Engineer: How does a nanobody grip a mostly helical surface where leucines, valines and tyrosines lie beside charged glutamates? The target is a phage gp6-like head-tail connector protein from Eubacteriales.

Target sequence: MPIPEEYQDLVRSYCQEPEPDEADLLALNQAWDSSAAYLEGAGVSRPPVENVARTALWLGVMLPMVLDGYDQRGAQFEQGKLQDNPVFRRKLVQLKLTEPLPEEAGP

Starting nanobody: QVQLQESGGGLVQAGSSLRLACAATGSLPRILLMGWYRQAPGKQRGMVAIIFASRKTKYADSVKGRFTISRDNAKNTVYLQMNSLKPEDTATYYCHALGFDLRRYGVDANLYWGQGTQVTVSS

This is the structural model for those sequences.
Amino acid sequence: MPIPEEYQDLVRSYCQEPEPDEADLLALNQAWDSSAAYLEGAGVSRPPVENVARTALWLGVMLPMVLDGYDQRGAQFEQGKLQDNPVFRRKLVQLKLTEPLPEEAGP
Amino acid sequence: QVQLQESGGGLVQAGSSLRLACAATGSLPRILLMGWYRQAPGKQRGMVAIIFASRKTKYADSVKGRFTISRDNAKNTVYLQMNSLKPEDTATYYCHALGFDLRRYGVDANLYWGQGTQVTVSS
């Protein structure tokens, strides 16, 4: 699944690819899809955007994961792995522990 | 720090129109979205409309077809054009922005809220 239109500019800026060519765009979309799938498998769903506090936290975890996957397309990033970053870990744990119940959809 | 300055609220009769404006000033991180939320007495604050940097929009069902959000990126200002106002639209309207200070592994999200502007729609 490609990067949603509303997040494209943010992802491209974070990954330092403001004008990606076709191959880079494919790699960004693949990194996004893999990161979203990982979070879904860990019990963290993409929040509705109107839940701005949770969207902020979710993107704070997604963006580093996407960058990590994007950088590793050339087998480059082995030092300072994201899983060892304490700020990232704390945010990820917070997301998992606070996942809303499915029936929490607003009016 | 980002400061949000709201304007345009007031007292109007049902069926009237009103235009809210919200200007974002200060040290601006990358803004993902701006928007309007509203809260009537005894109610929870709810989304009215949001607009992304991409110009994609989302509206609450209760305002679709009557309200239009728009954005002037050069001024970092969003507008809410409110047409066919109803007494049920009476609320304090809050401007909101979600921005990010981008760092490689230290993404910091910032939630900004205005002080609110009152919109009162009399029958």

Analyst: It has to cover greasy side chains while keeping polar groups paired or in water. Every structure and binding outcome here is computed, and none is measured. Numbering runs sequentially along each chain, without an antibody scheme. Mutations are always in the binder, and the parent is the best design so far.

Engineer: L102 in CDR3 rests against target L10, S13 and Y14. True or false: L102→H changes predicted binding very little.

Analyst: False; predicted binding deteriorates sharply. The model cannot place this variant with confidence. A polar imidazole is probably a poor substitute for leucine against this largely nonpolar stretch of helix.

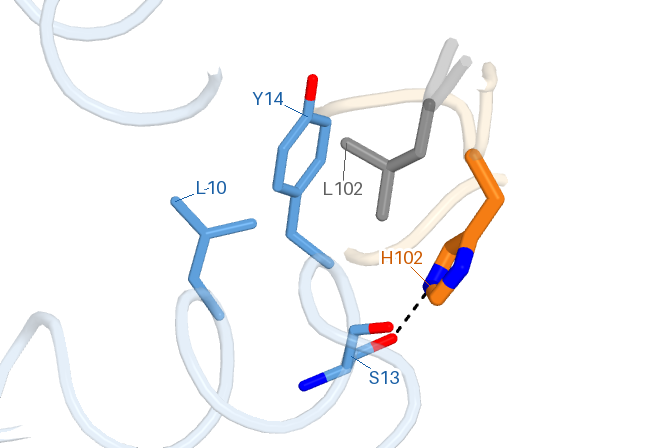
L102→H beside target L10, S13 and Y14, with the old side chain gray, the new one orange and target residues blue. Each close-up shows one of several predicted models, with close polar atoms joined by dashes; a bond that most other predictions lack is treated as absent in the text.

Engineer: A109, also in CDR3, touches target A56. Does computed binding rise after A109→F?

Analyst: Yes, it is predicted to rise, and this variant becomes the parent. The ring reaches target L10 and L59 as well as A56, apparently filling hydrophobic space that alanine leaves open. The gain comes even though binder R30 stops packing against target L10 and S13, and binder L98 leaves A56.

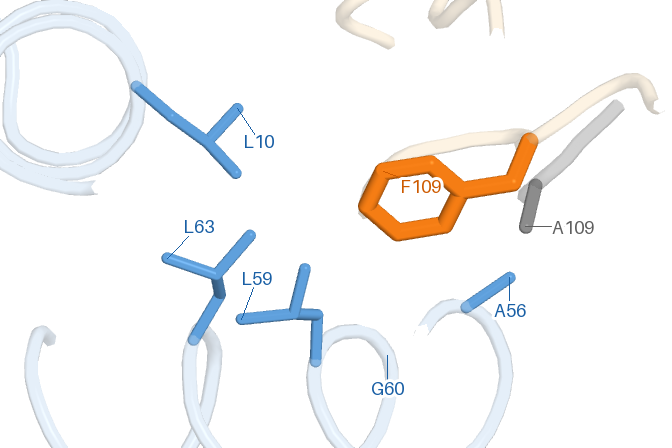
A109→F with target L10, A56, L59, G60 and L63.

Engineer: With F109 now against target L10, A56 and L59, would F109→S be expected to raise or lower binding?

Analyst: It is predicted to lower it, and by a lot. Serine keeps only A56. Other binder residues pick up contacts nearby, but these seem unable to compensate for a small polar group replacing the ring.

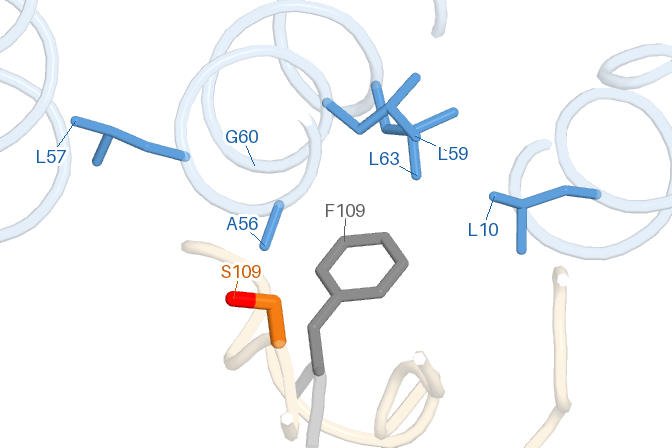
F109→S with target L10, A56, L57, L59, G60 and L63.

Engineer: S54 in CDR2 grazes target E5 and E6. Rank S54→N against the parent.

Analyst: They look equivalent in the predictions, so the parent stays. Asparagine adds a hydrogen bond to the backbone of target E5, but at an edge like this it may simply replace a bond to water.

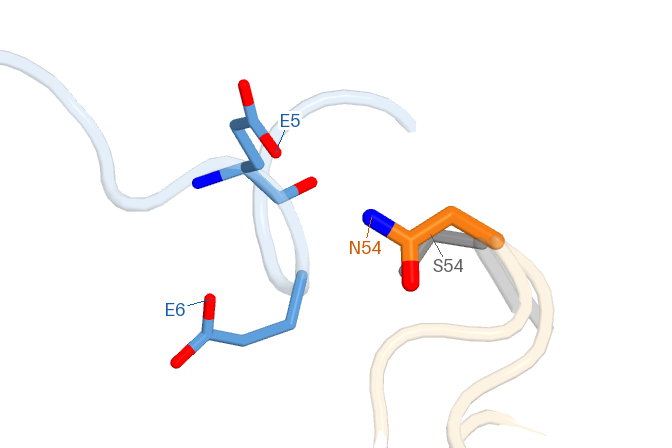
S54→N near target E5 and E6.

Engineer: G106 in CDR3 makes only glancing contact with target Y14. Is the binder improved by G106→D?

Analyst: It appears not; predicted binding worsens greatly. Aspartate only brushes target Y14 and V87, and binder F109 gains target L63, so the contacts don't explain the drop. The loop may need glycine's backbone freedom, or the charge may be unwelcome.

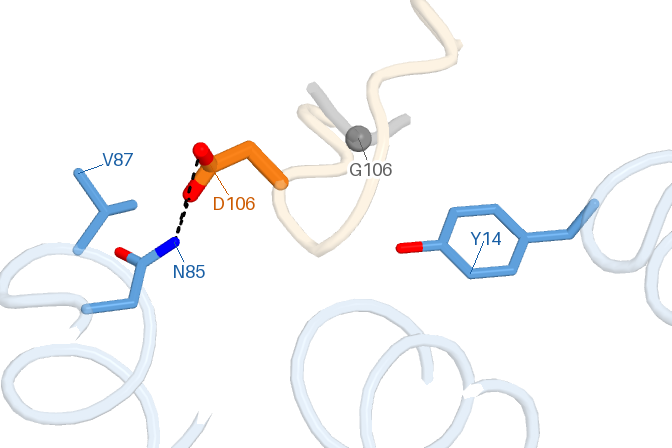
G106→D near target Y14, N85 and V87.

Engineer: F52 in CDR2 lies against target E6 and V49. F52→I: good idea or bad idea?

Analyst: Bad idea; computed binding drops. Isoleucine touches the same residues, and binder L33 and L98 even gain contact with target V52. Perhaps a flat ring covers this surface better than a branched chain does.

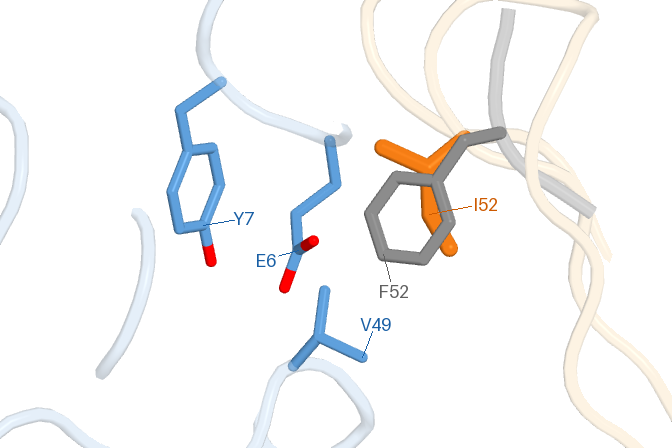
F52→I with target E6, Y7 and V49.

Engineer: F100 in CDR3 sits on target L10. True or false: F100→Y changes predicted binding very little.

Analyst: True, as modelled, and the parent is kept. Tyrosine sits on L10 too. The shared ring probably does the work, with the hydroxyl tolerated but adding nothing.

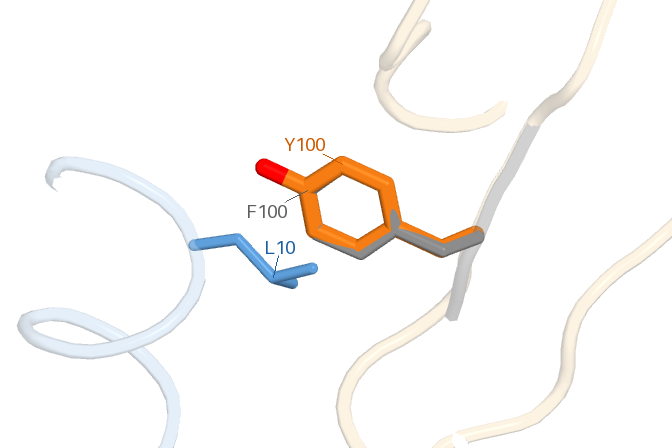
F100→Y beside target L10.

Engineer: L33 in CDR1 lightly touches target V49 and V52. Does modelled binding rise after L33→D?

Analyst: No, the prediction falls steeply. Aspartate makes no lasting contact with the target. A carboxylate beside these valines would likely lose water without finding a partner, and the leucine may also support the binder's own loops.

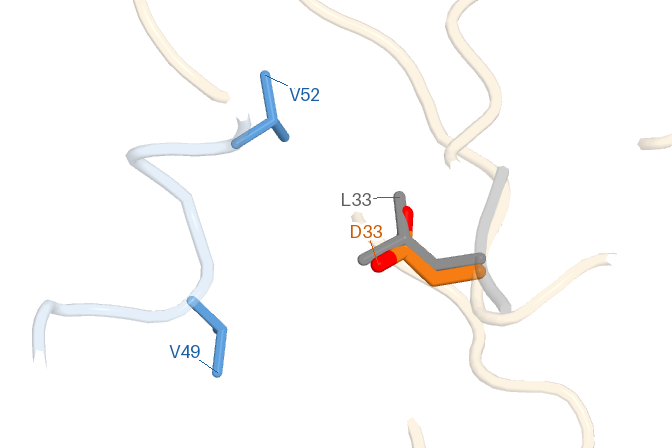
L33→D near target V49 and V52.

Engineer: In the present parent, L102 contacts target S13 and Y14. Would L102→P be expected to raise or lower binding?

Analyst: The prediction is a severe drop. No reliable bound arrangement emerges. Proline has less reach and constrains the backbone. Together with the histidine result, this suggests that the position depends on leucine's shape and nonpolar surface.

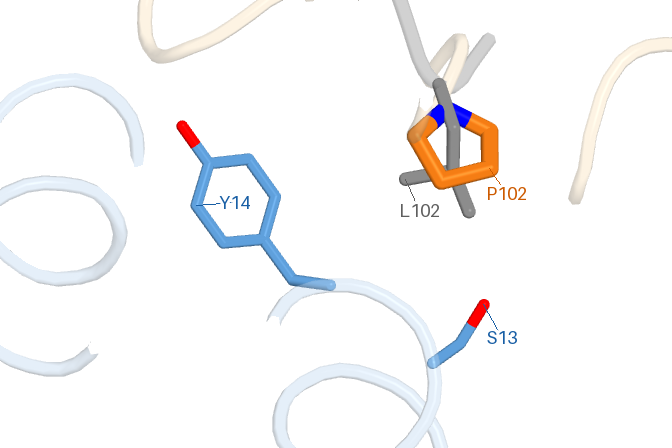
L102→P beside target S13 and Y14.

Engineer: I50 in CDR2 meets target V49 and E50. Which is predicted to bind more strongly, I50→S or the parent?

Analyst: The parent, by a wide predicted margin. Serine loses steady contact with the target, and binder H96 comes away from target V52. Isoleucine probably supplies the nonpolar bulk that seats this target loop.

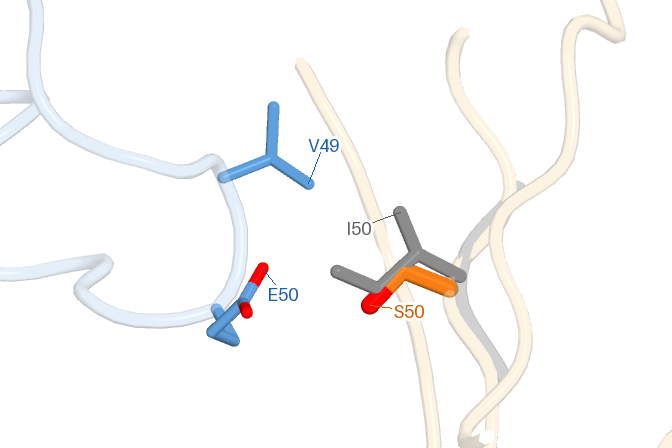
I50→S with target V49 and E50.

Engineer: L32 in CDR1 nestles against target Y7 and L10. Is the binder improved by L32→I?

Analyst: It appears not; modelled binding is much worse. Isoleucine keeps L10 but loses Y7, and binder L102 loses target S13, despite new contacts elsewhere. The two side chains are isomers, so branching closer to the backbone probably spoils a close fit.

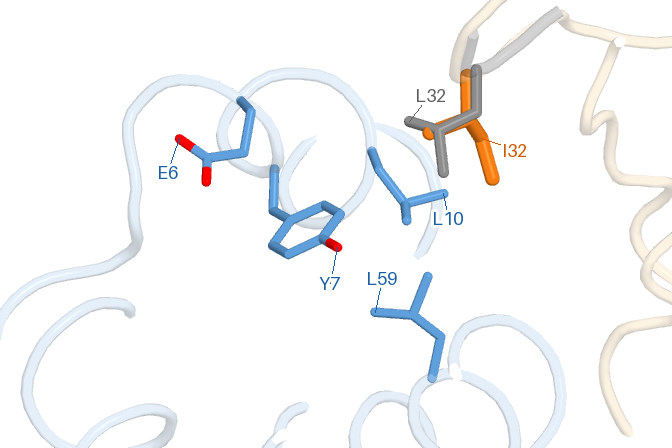
L32→I with target E6, Y7, L10 and L59.

Engineer: Take the same leucine, on target Y7 and L10. Is L32→A a good idea or a bad one?

Analyst: A bad one; predicted binding drops heavily. The model settles on no convincing complex. Alanine is presumably too short to span those residues.

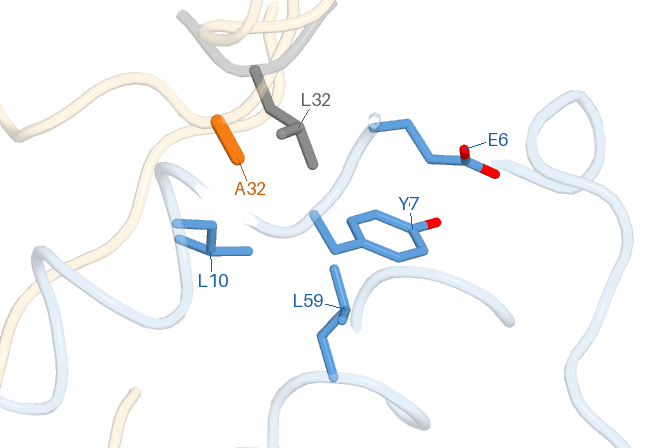
L32→A with target E6, Y7, L10 and L59.

Engineer: K56 in CDR2 lies along target E6 and forms a salt bridge with it. True or false: K56→G changes computed binding very little.

Analyst: True, by prediction, so the parent stands. Glycine has no stable target contact, while binder F109 gains target L63. The salt bridge seems dispensable, perhaps because water and salt compete for both charges.

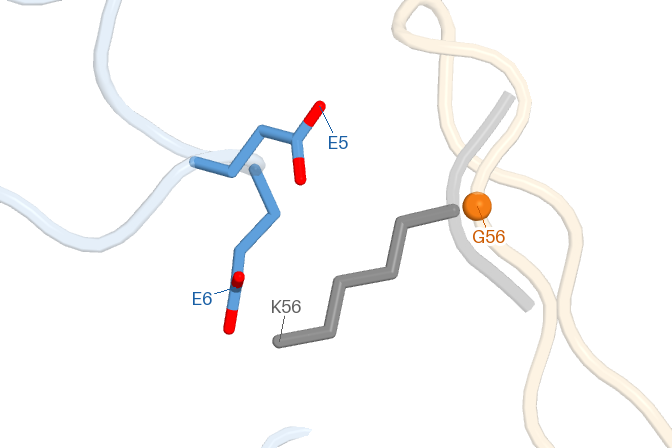
K56→G near target E5 and E6.

Engineer: Back to I50, against target V49 and E50. Is binding expected to rise after I50→R?

Analyst: No, it is predicted to fall a long way. The modelled complex is too uncertain to show whether arginine could pair with E50. Given the serine result, the position probably needs a compact hydrophobe, and arginine is long and charged.

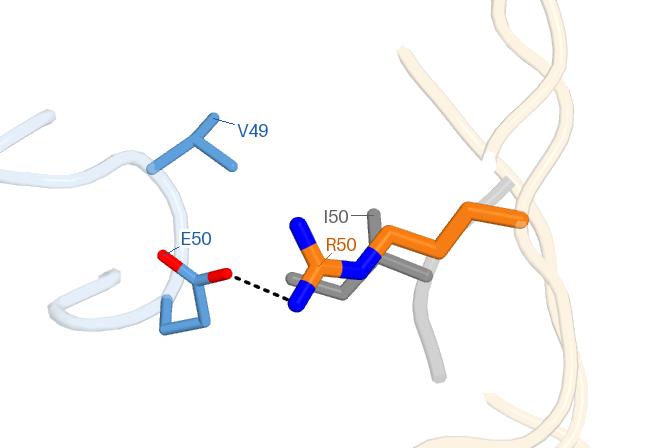
I50→R with target V49 and E50.

Engineer: Would L32→H, replacing the leucine on target Y7 and L10, be predicted to raise or lower binding?

Analyst: It is expected to lower it markedly. No trustworthy placement is found. Histidine is flat and polar, and with isoleucine and alanine also faring poorly, leucine's particular fit looks important.

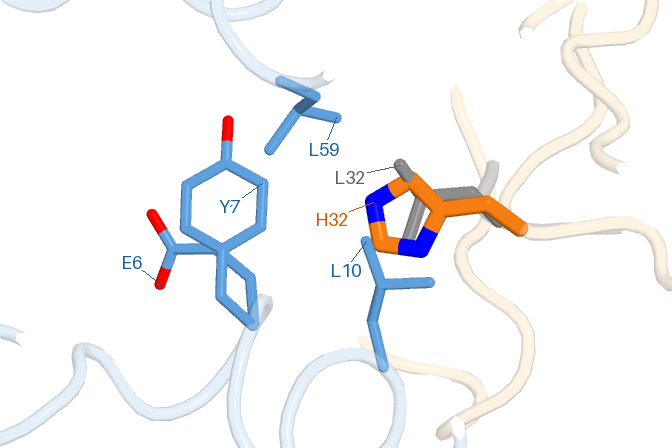
L32→H with target E6, Y7, L10 and L59.

Engineer: K58 in CDR2 forms a salt bridge with target E50. Rank K58→F against the parent.

Analyst: The variant is predicted to bind more strongly and becomes the parent. The bridge is gone, and the ring lies against target E6 and V49. Binder F52 gains target Y7, and binder L33 and L98 gain target V52, while binder K56 stops packing on E6. Covering nonpolar surface here seems worth more than the ion pair.

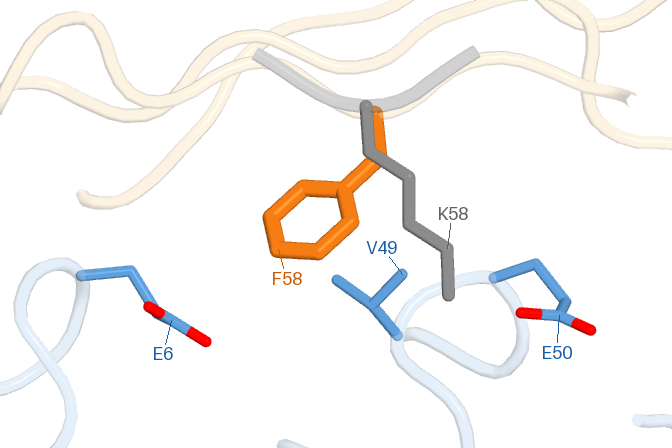
K58→F with target E6, V49 and E50.

Engineer: F109 in CDR3 bears on target L10, A56 and L59. Is the binder improved by F109→M?

Analyst: It appears not; computed binding worsens. Methionine holds A56 and L59 but misses L10. With alanine and serine also trailing phenylalanine, the likely requirement is a hydrophobe broad enough to bridge both target helices.

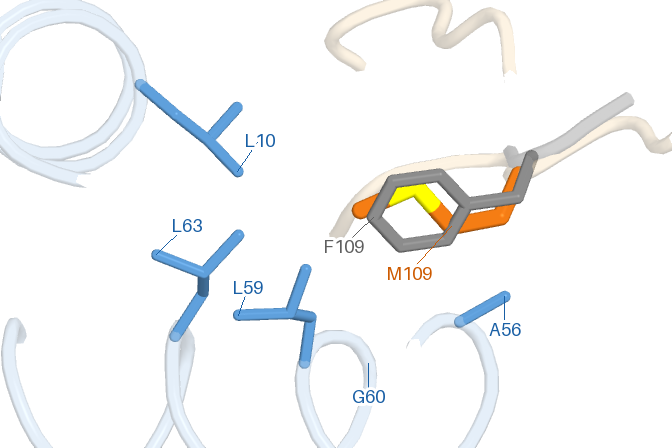
F109→M with target L10, A56, L59, G60 and L63.

Engineer: Which design comes out best overall?

Analyst: The one carrying A109→F and K58→F. It is predicted to bind far better than the starting nanobody, with a confidently modelled interface.

Final sequence: QVQLQESGGGLVQAGSSLRLACAATGSLPRILLMGWYRQAPGKQRGMVAIIFASRKTFYADSVKGRFTISRDNAKNTVYLQMNSLKPEDTATYYCHALGFDLRRYGVDFNLYWGQGTQVTVSS

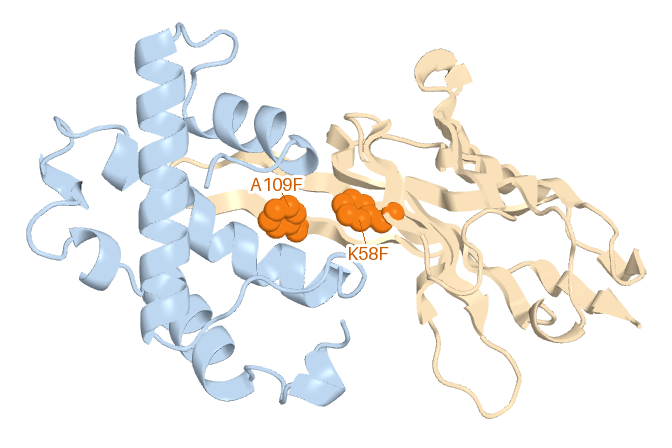
The final complex, with the target pale blue, the binder pale orange and side chains that differ from the start as orange spheres.

Engineer: So what does this target want from a binder?

Analyst: The predictions favor well-fitted hydrophobic side chains over two adjoining areas. On the helical face, they favor binder L32 against target Y7 and L10, binder L102 against target S13 and Y14, and binder F109 across target L10, A56 and L59. Around target V49 and V52, they favor binder L33 and I50, with the rings of binder F52 and F58 extending to target E6.

There is some latitude elsewhere: the binder tolerates tyrosine at 100, asparagine at 54 and glycine at 56, with no predicted gain. The predictions argue against polar or charged replacements at binder positions 32, 33, 50, 102 and 109, proline at 102, and aspartate in place of G106. They also caution against treating hydrophobes as interchangeable, since isoleucine at 32 or 52 and methionine at 109 all cost modelled binding.